Designing a nanobody against a bacterial polyketide cyclase

The site on this bacterial polyketide cyclase poses a mixed chemical problem. Its helices and loops present tryptophan, proline and aliphatic side chains alongside positively charged arginines, so a binder must contend with both nonpolar surface and charge.

Target sequence: MDAPADADPLYLIRLQREELFRHDVEFVWRWMSATDRFPTWWRWLREFESEGGGLVSGGMLRGLVVPPIPYRFRVGIHFDEVEPAQHITARLSGDLHGPADVSLVPHGTGTRLTIRWHVEMRKPSMRAAARYAKGLMVWGHDQVIDITVRRFHEVLDRAEHAALHDPSDRMG

Starting nanobody: QVQLQESGGGLVQAGGSLRLSCAASGSIYDIKAFTWYRQAPGKQREWVATMPADGKTYYASSVEGRFTLSRDNAKNTVYLQMNSLKPEDTAVYYCNLFAGDDWYWGQGTQVTVSS

Here is the predicted structure of the unmutated complex.
């Protein structure tokens, strides 16, 4: 996945992350696609909106990310192509702008999820900070991702536990 | 419980120096970053400097070259050496600790720089 053409490398952030989940692909997808529930576990996500059906081709998510670092950033994600439980091609917009990709494949009885994006910092205050502290901006980005992924693991673990111990919870 | 205590503030003439300390106590694990903020009267809280766990240091442009952040891991204490102080550095300085999934704030220490 290539960086946006003409973008100054100083303002670019690249992510390529592989994550292994012990839950099968359909279970991971079910919770990943439940975008209306994101504010219940994504602690730093504010003003969240899921439009056009959310995680479907042509859908969109928008939100304000307010991490424990002294800035906020407003982002949108437009889903260009969604192959359920397999692949997502998307574009980030707002304060971070550029292409994104997610793939899911079975891995034993679990799931291997790969996230990639290559985005430009567009917010003036972020671009100003990158001139003096690019490493801190990258570090902050990585922290947000690390914590979000860990929280998602916890969500899947709790959902699986509830389903195994009280089948009536599955219907609520 | 995690608690932060800032110290080292005071009154100093322009061009002078101060060294702030932020001591963290309690059950502290998974330290991700120490950050200093400041808030001048009537203004929004402003980022000053951050040291992530890897020990690199980052500074706001208004203080770079004048302020130096350092850390004593054995004491869970971070220091902010402030040199060439200006009246516009007058503020309450707050320490922030990012540890685990949470952040903790100190009560602040007053720095006043007279002309």

Residues are numbered sequentially along each chain, not by an antibody convention. All structures and binding outcomes here come from computation, not measurement. Each round mutates the best design so far and is compared with it.

1. For the Y58W variant, the predicted strength of binding grows. In the binder's CDR2, tyrosine packs against target A133, G135 and L136, and tryptophan keeps the same partners. Its broader ring plausibly covers more of this nonpolar patch, where glycine leaves the helix backbone accessible. Y58W is carried forward.

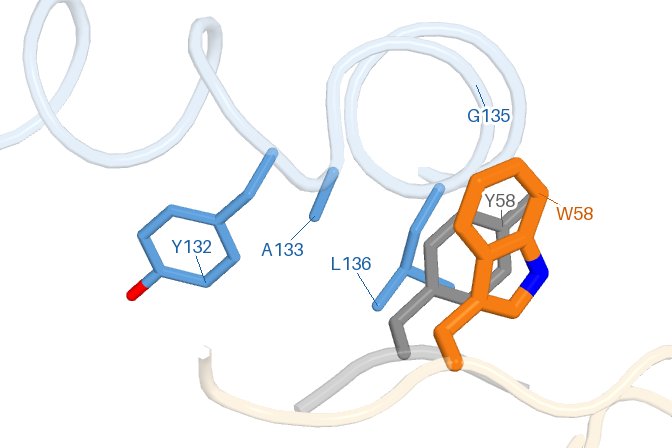
Y58W is shown beside target Y132, A133, G135 and L136, with the old side chain gray, the new one orange and target residues blue. Only one of the repeated predictions is pictured each time, with dashes for its possible hydrogen bonds; the description keeps to bonds found in a majority of the models.

2. What F34W does, basically, is leave predicted binding as it was. Neither ring at this CDR1 position makes steady contact with the target. Binder F98 and W103 pick up packing on target W44, but without evident benefit, and F34 stays.

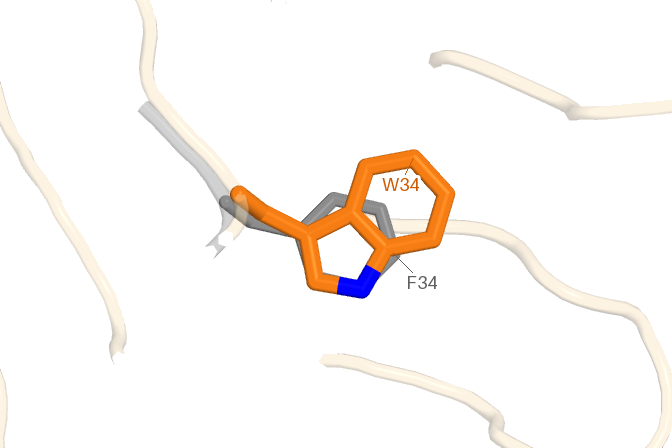
F34W is shown with no target residue close enough to draw.

3. The P52I/N96L variant is predicted to bind more strongly. In CDR2, isoleucine packs on target W139, as proline does. In CDR3, asparagine has no steady contact, whereas leucine just grazes target P70. Both new side chains suit nonpolar surroundings, but their contributions cannot be separated. Both are carried forward.

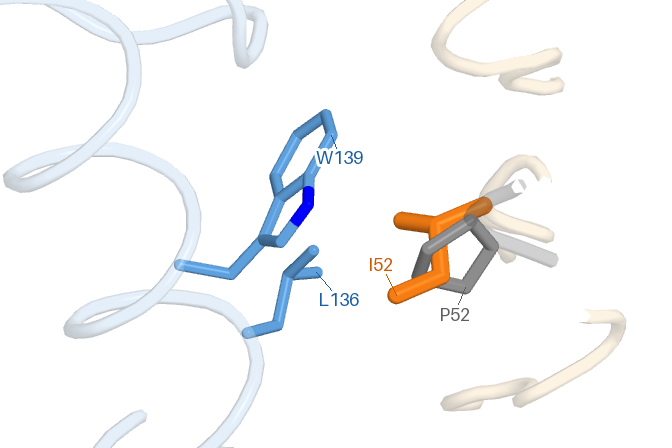
P52I is shown near target L136 and W139.

4. Given I28V, the variant is expected to equal the best design so far in binding the target. This CDR1 position has no lasting target contact with either residue, so removing one carbon presumably costs the interface nothing. I28 stays.

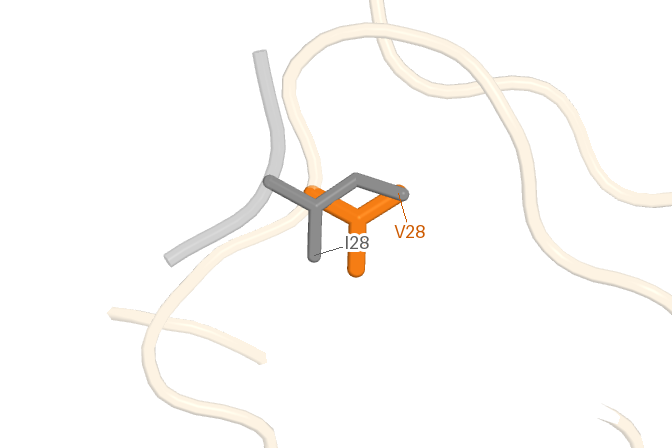
I28V is shown without target residues, none being near enough.

5. With Y59F in place, the binder is predicted to hold the target as before. Either ring at this CDR2 position only brushes target Y132, which suggests that the hydroxyl contributes little. Y59 stays.

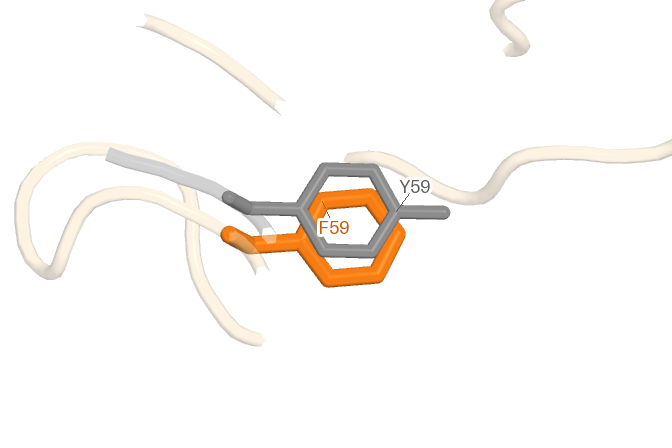
Y59F is shown with no target residue within drawing range.

6. In terms of predicted binding, W103F makes the binder superior to the best design so far. This CDR3 tryptophan packs only on target P68, while phenylalanine reaches W44, P68 and I69. Elsewhere, binder R45 gains packing on target P70, binder L96 on target I69, and binder W47 on target A133. The smaller ring may let the surrounding surfaces settle together. W103F is carried forward.

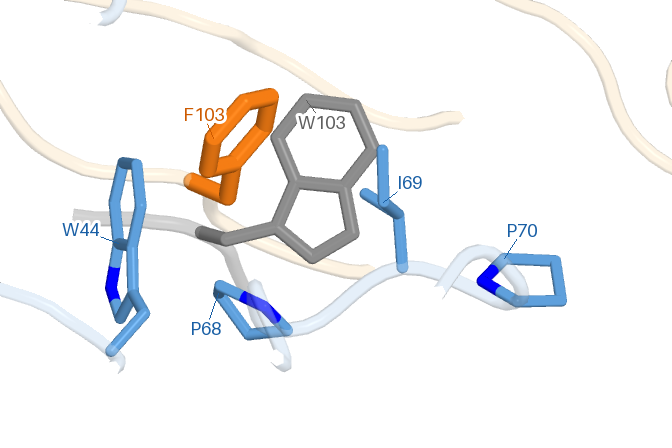
W103F is shown among target W44, P68, I69 and P70.

7. For the A33F/D101V variant, the predicted strength of binding shrinks sharply. Before mutation, binder A33 in CDR1 packs on target W139. Binder D101 in CDR3 forms a salt bridge with target R150, a backbone hydrogen bond to R43 and a packing contact with I147. The variant has no reliable modelled pose, so its contacts are unknown. Crowding by phenylalanine, loss of the negative charge, or both could be responsible. Neither mutation is kept.

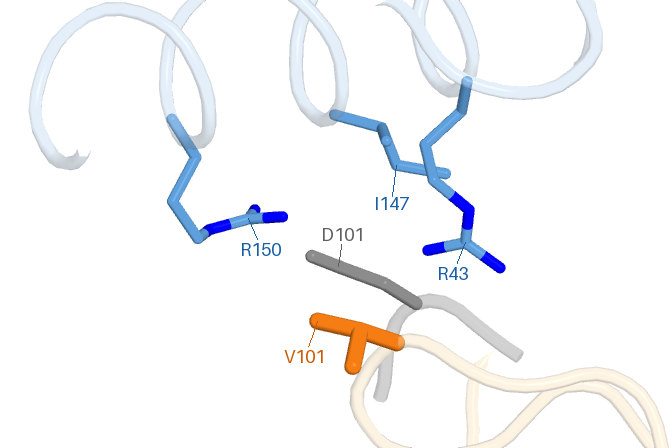
D101V is shown near target R43, I147 and R150, with the variant laid onto the earlier design's pose.

8. K32R leaves predicted binding essentially as it was. The CDR1 lysine packs on target W139 and lies near the like charge of R150. Arginine retains both features and adds packing on target I147, a hydrogen bond to Q143 and a salt bridge with D146. These gains may be offset as binder W47 and S61 lose contact with target A133 and Y132, respectively. K32 stays.

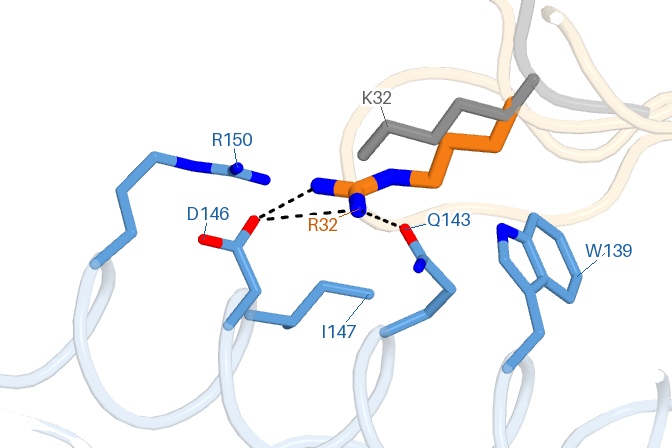
K32R is shown with target W139, Q143, D146, I147 and R150.

9. The W58Y/F103S variant is predicted to bind less strongly. Tyrosine still meets target A133, G135 and L136, but it reverses the favorable change of round 1. Serine touches only target P68, giving up W44 and I69, and binder R45 and L96 lose their hold on the target's P70 and I69. Both mutations reduce nonpolar surface and may share the blame. Neither is kept.

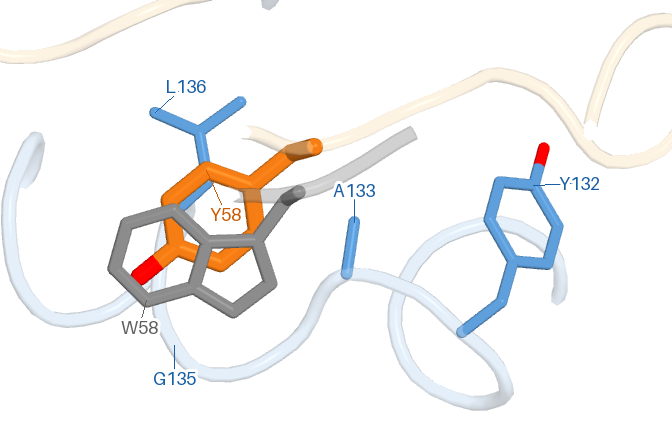
W58Y is shown against target Y132, A133, G135 and L136.

10. Given A33Y/Y59S, the variant is expected to fall far short of the best design so far in binding. It yields no trustworthy pose. Binder Y59 only skims target Y132, whereas binder A33 sits directly against target W139. As in round 7, a large ring replaces that alanine, which hints at limited room, although serine at 59 could also unsettle the binder. Both mutations are dropped.

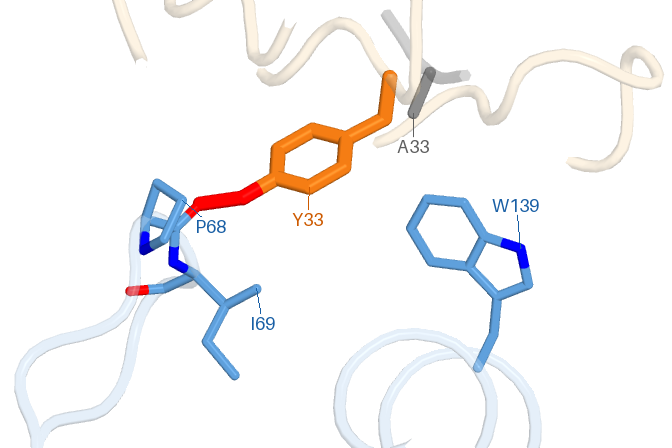
A33Y is shown near target P68, I69 and W139.

11. Once F103V is introduced, the binder is predicted to hold the target more loosely. Valine keeps target P68 but misses W44 and I69, and the supporting contacts of binder R45 and L96 disappear. Nonpolar character alone seems insufficient, since this short, branched side chain cannot span the same surface. F103 stays.

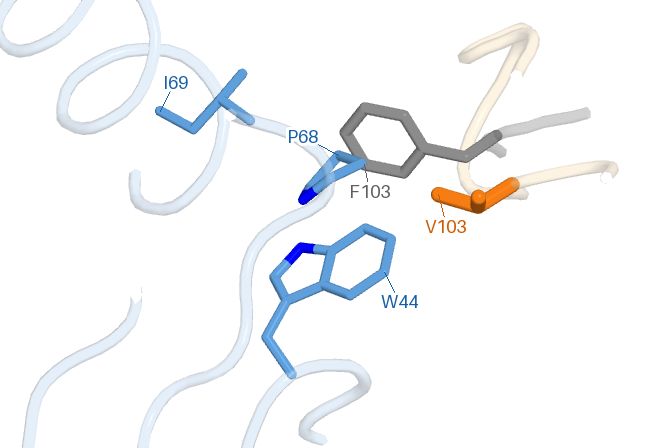
F103V is shown beside target W44, P68 and I69.

12. In terms of predicted binding, F103Y makes the binder far inferior to the best design so far. Tyrosine packs on target P67 and P68, leaving W44 and I69, and binder R45 and L96 again lose their contacts. The only addition is a hydroxyl, whose length and need for a hydrogen-bond partner may force the ring out of a snug nonpolar site. F103 stays.

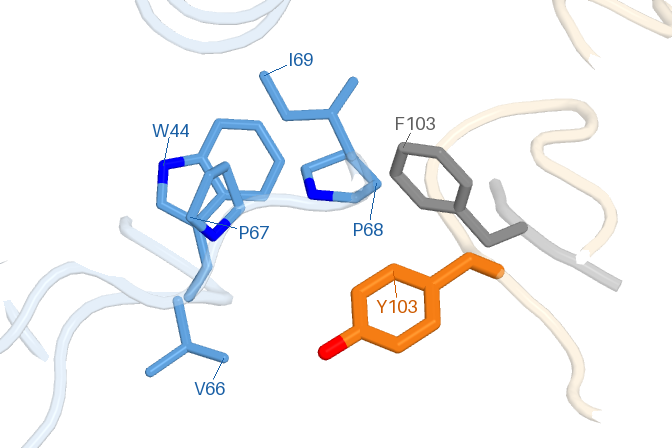
F103Y is shown with target W44, V66, P67, P68 and I69.

13. For the K32M/F103W variant, the predicted strength of binding drops steeply. Methionine packs on target W139 and Q143 and removes the positive charge near R150. Tryptophan touches target P68 and I69 but not W44, and the packing by binder R45 and L96 is lost. Round 6 makes the bulkier ring a likely contributor, but the effect of K32M alone is unknown. Neither is kept.

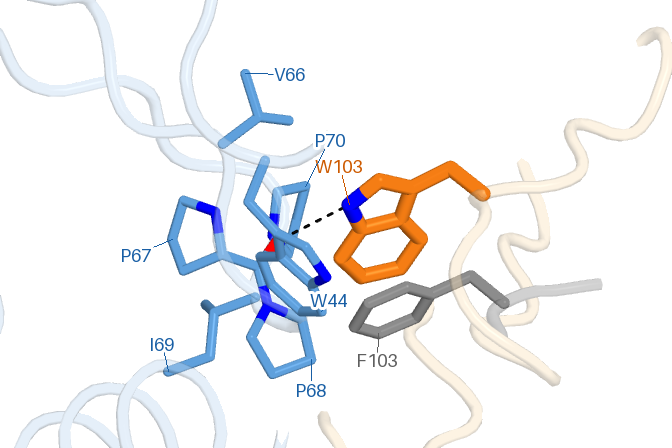
F103W is shown among target W44, V66, P67, P68, I69 and P70.

14. What I52K does, basically, is leave predicted binding unchanged. Lysine packs on target W139 just as isoleucine does, perhaps using its hydrocarbon stem while its charge stays in water. The position appears tolerant, and I52 stays.

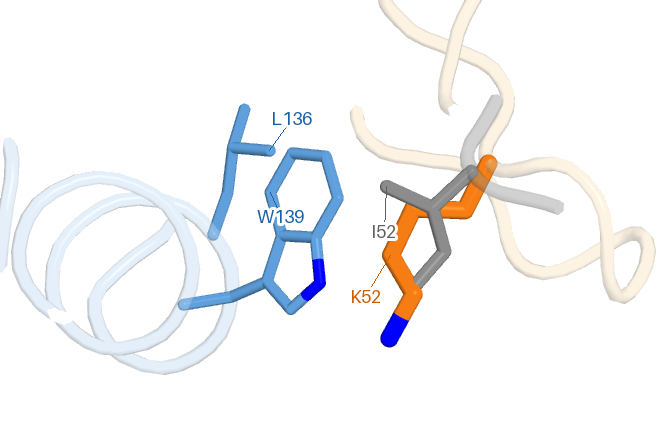
I52K is shown beside target L136 and W139.

15. The F103M variant is predicted to bind less strongly. Methionine retains only target P68, and binder R45 and L96 lose their packing once more. Binder F98 picks up target P68 and I69, evidently without making up the difference. A flexible chain seems a poor substitute for a flat, rigid ring here, so F103 stays.

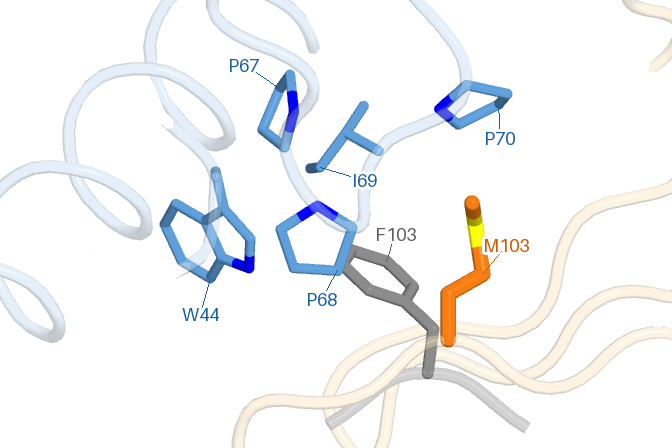
F103M is shown near target W44, P67, P68, I69 and P70.

16. Given D102Q, the variant is expected to bind far more weakly than the best design so far. The CDR3 aspartate forms a salt bridge with target R43, whereas neutral glutamine finds no steady partner. Binder D101 also loses its backbone hydrogen bond to that arginine, and binder R45 and L96 lose their packing. The charge pair may therefore help position the whole loop. D102 stays.

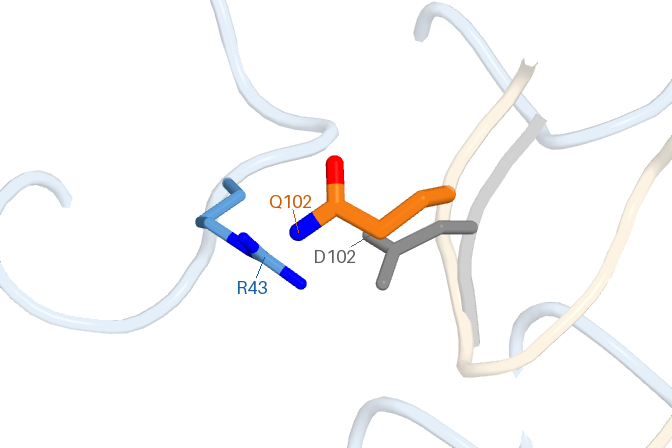
D102Q is shown with target R43.

17. With D101E in place, the binder is predicted to hold the target as before. Glutamate preserves the aspartate's contacts with target R43, I147 and R150, and adds salt bridges with R43 and R151. These bring no clear gain, possibly because ordering a longer side chain and stripping water from the charges offset the attraction. D101 stays.

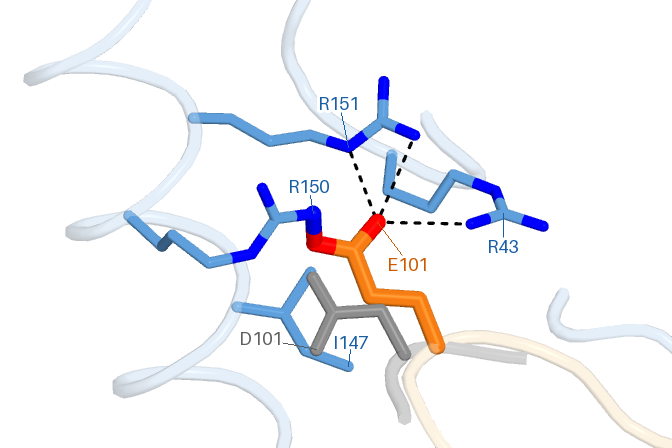
D101E is shown among target R43, I147, R150 and R151.

18. In terms of predicted binding, D102P leaves the binder inferior to the best design so far. Proline cannot form the salt bridge with target R43, and binder Y37 and R45 lose contact with target P70. New packing elsewhere, including binder F98 on target W44, may explain why the loss is milder than with glutamine. D102 stays.

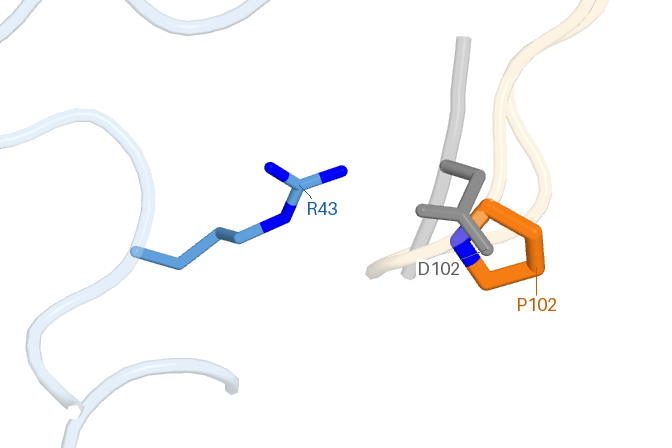
D102P is shown beside target R43.

The best design overall is that of round 6, which carries P52I/Y58W/N96L/W103F. It has a confidently modelled interface and is predicted to bind far more strongly than the starting nanobody.

Final nanobody: QVQLQESGGGLVQAGGSLRLSCAASGSIYDIKAFTWYRQAPGKQREWVATMIADGKTWYASSVEGRFTLSRDNAKNTVYLQMNSLKPEDTAVYYCLLFAGDDFYWGQGTQVTVSS

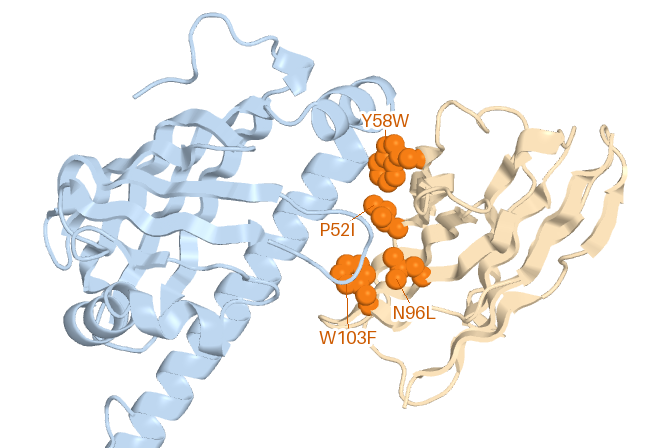
The final complex is shown with the target pale blue, the binder pale orange and the side chains that differ from the start as orange spheres.

The predictions favor close nonpolar packing on two parts of this target. Against its W44 and the P68 to P70 loop, binder position 103 does best with phenylalanine, supported by L96 and the framework residues Y37, R45 and W105. Against target A133, G135 and L136, position 58 does better with tryptophan than tyrosine. Target W139 is covered by binder K32, A33, I52 and F98, with arginine tolerated at 32 and lysine at 52. F98 also reaches target Q143 and I147, although no round varies it.

For the target's arginines, the predictions favor an acidic CDR3, with aspartate at 102 facing R43 and either acid at 101 facing R150. They argue against neutralizing binder D102 and against smaller, larger, more flexible or hydroxyl-bearing replacements for binder F103. Large rings at binder position 33 are also suspect, though they appear only alongside other mutations. Conservative changes at 28, 34 and 59, where the binder has little or no contact with the target, offer no predicted gain.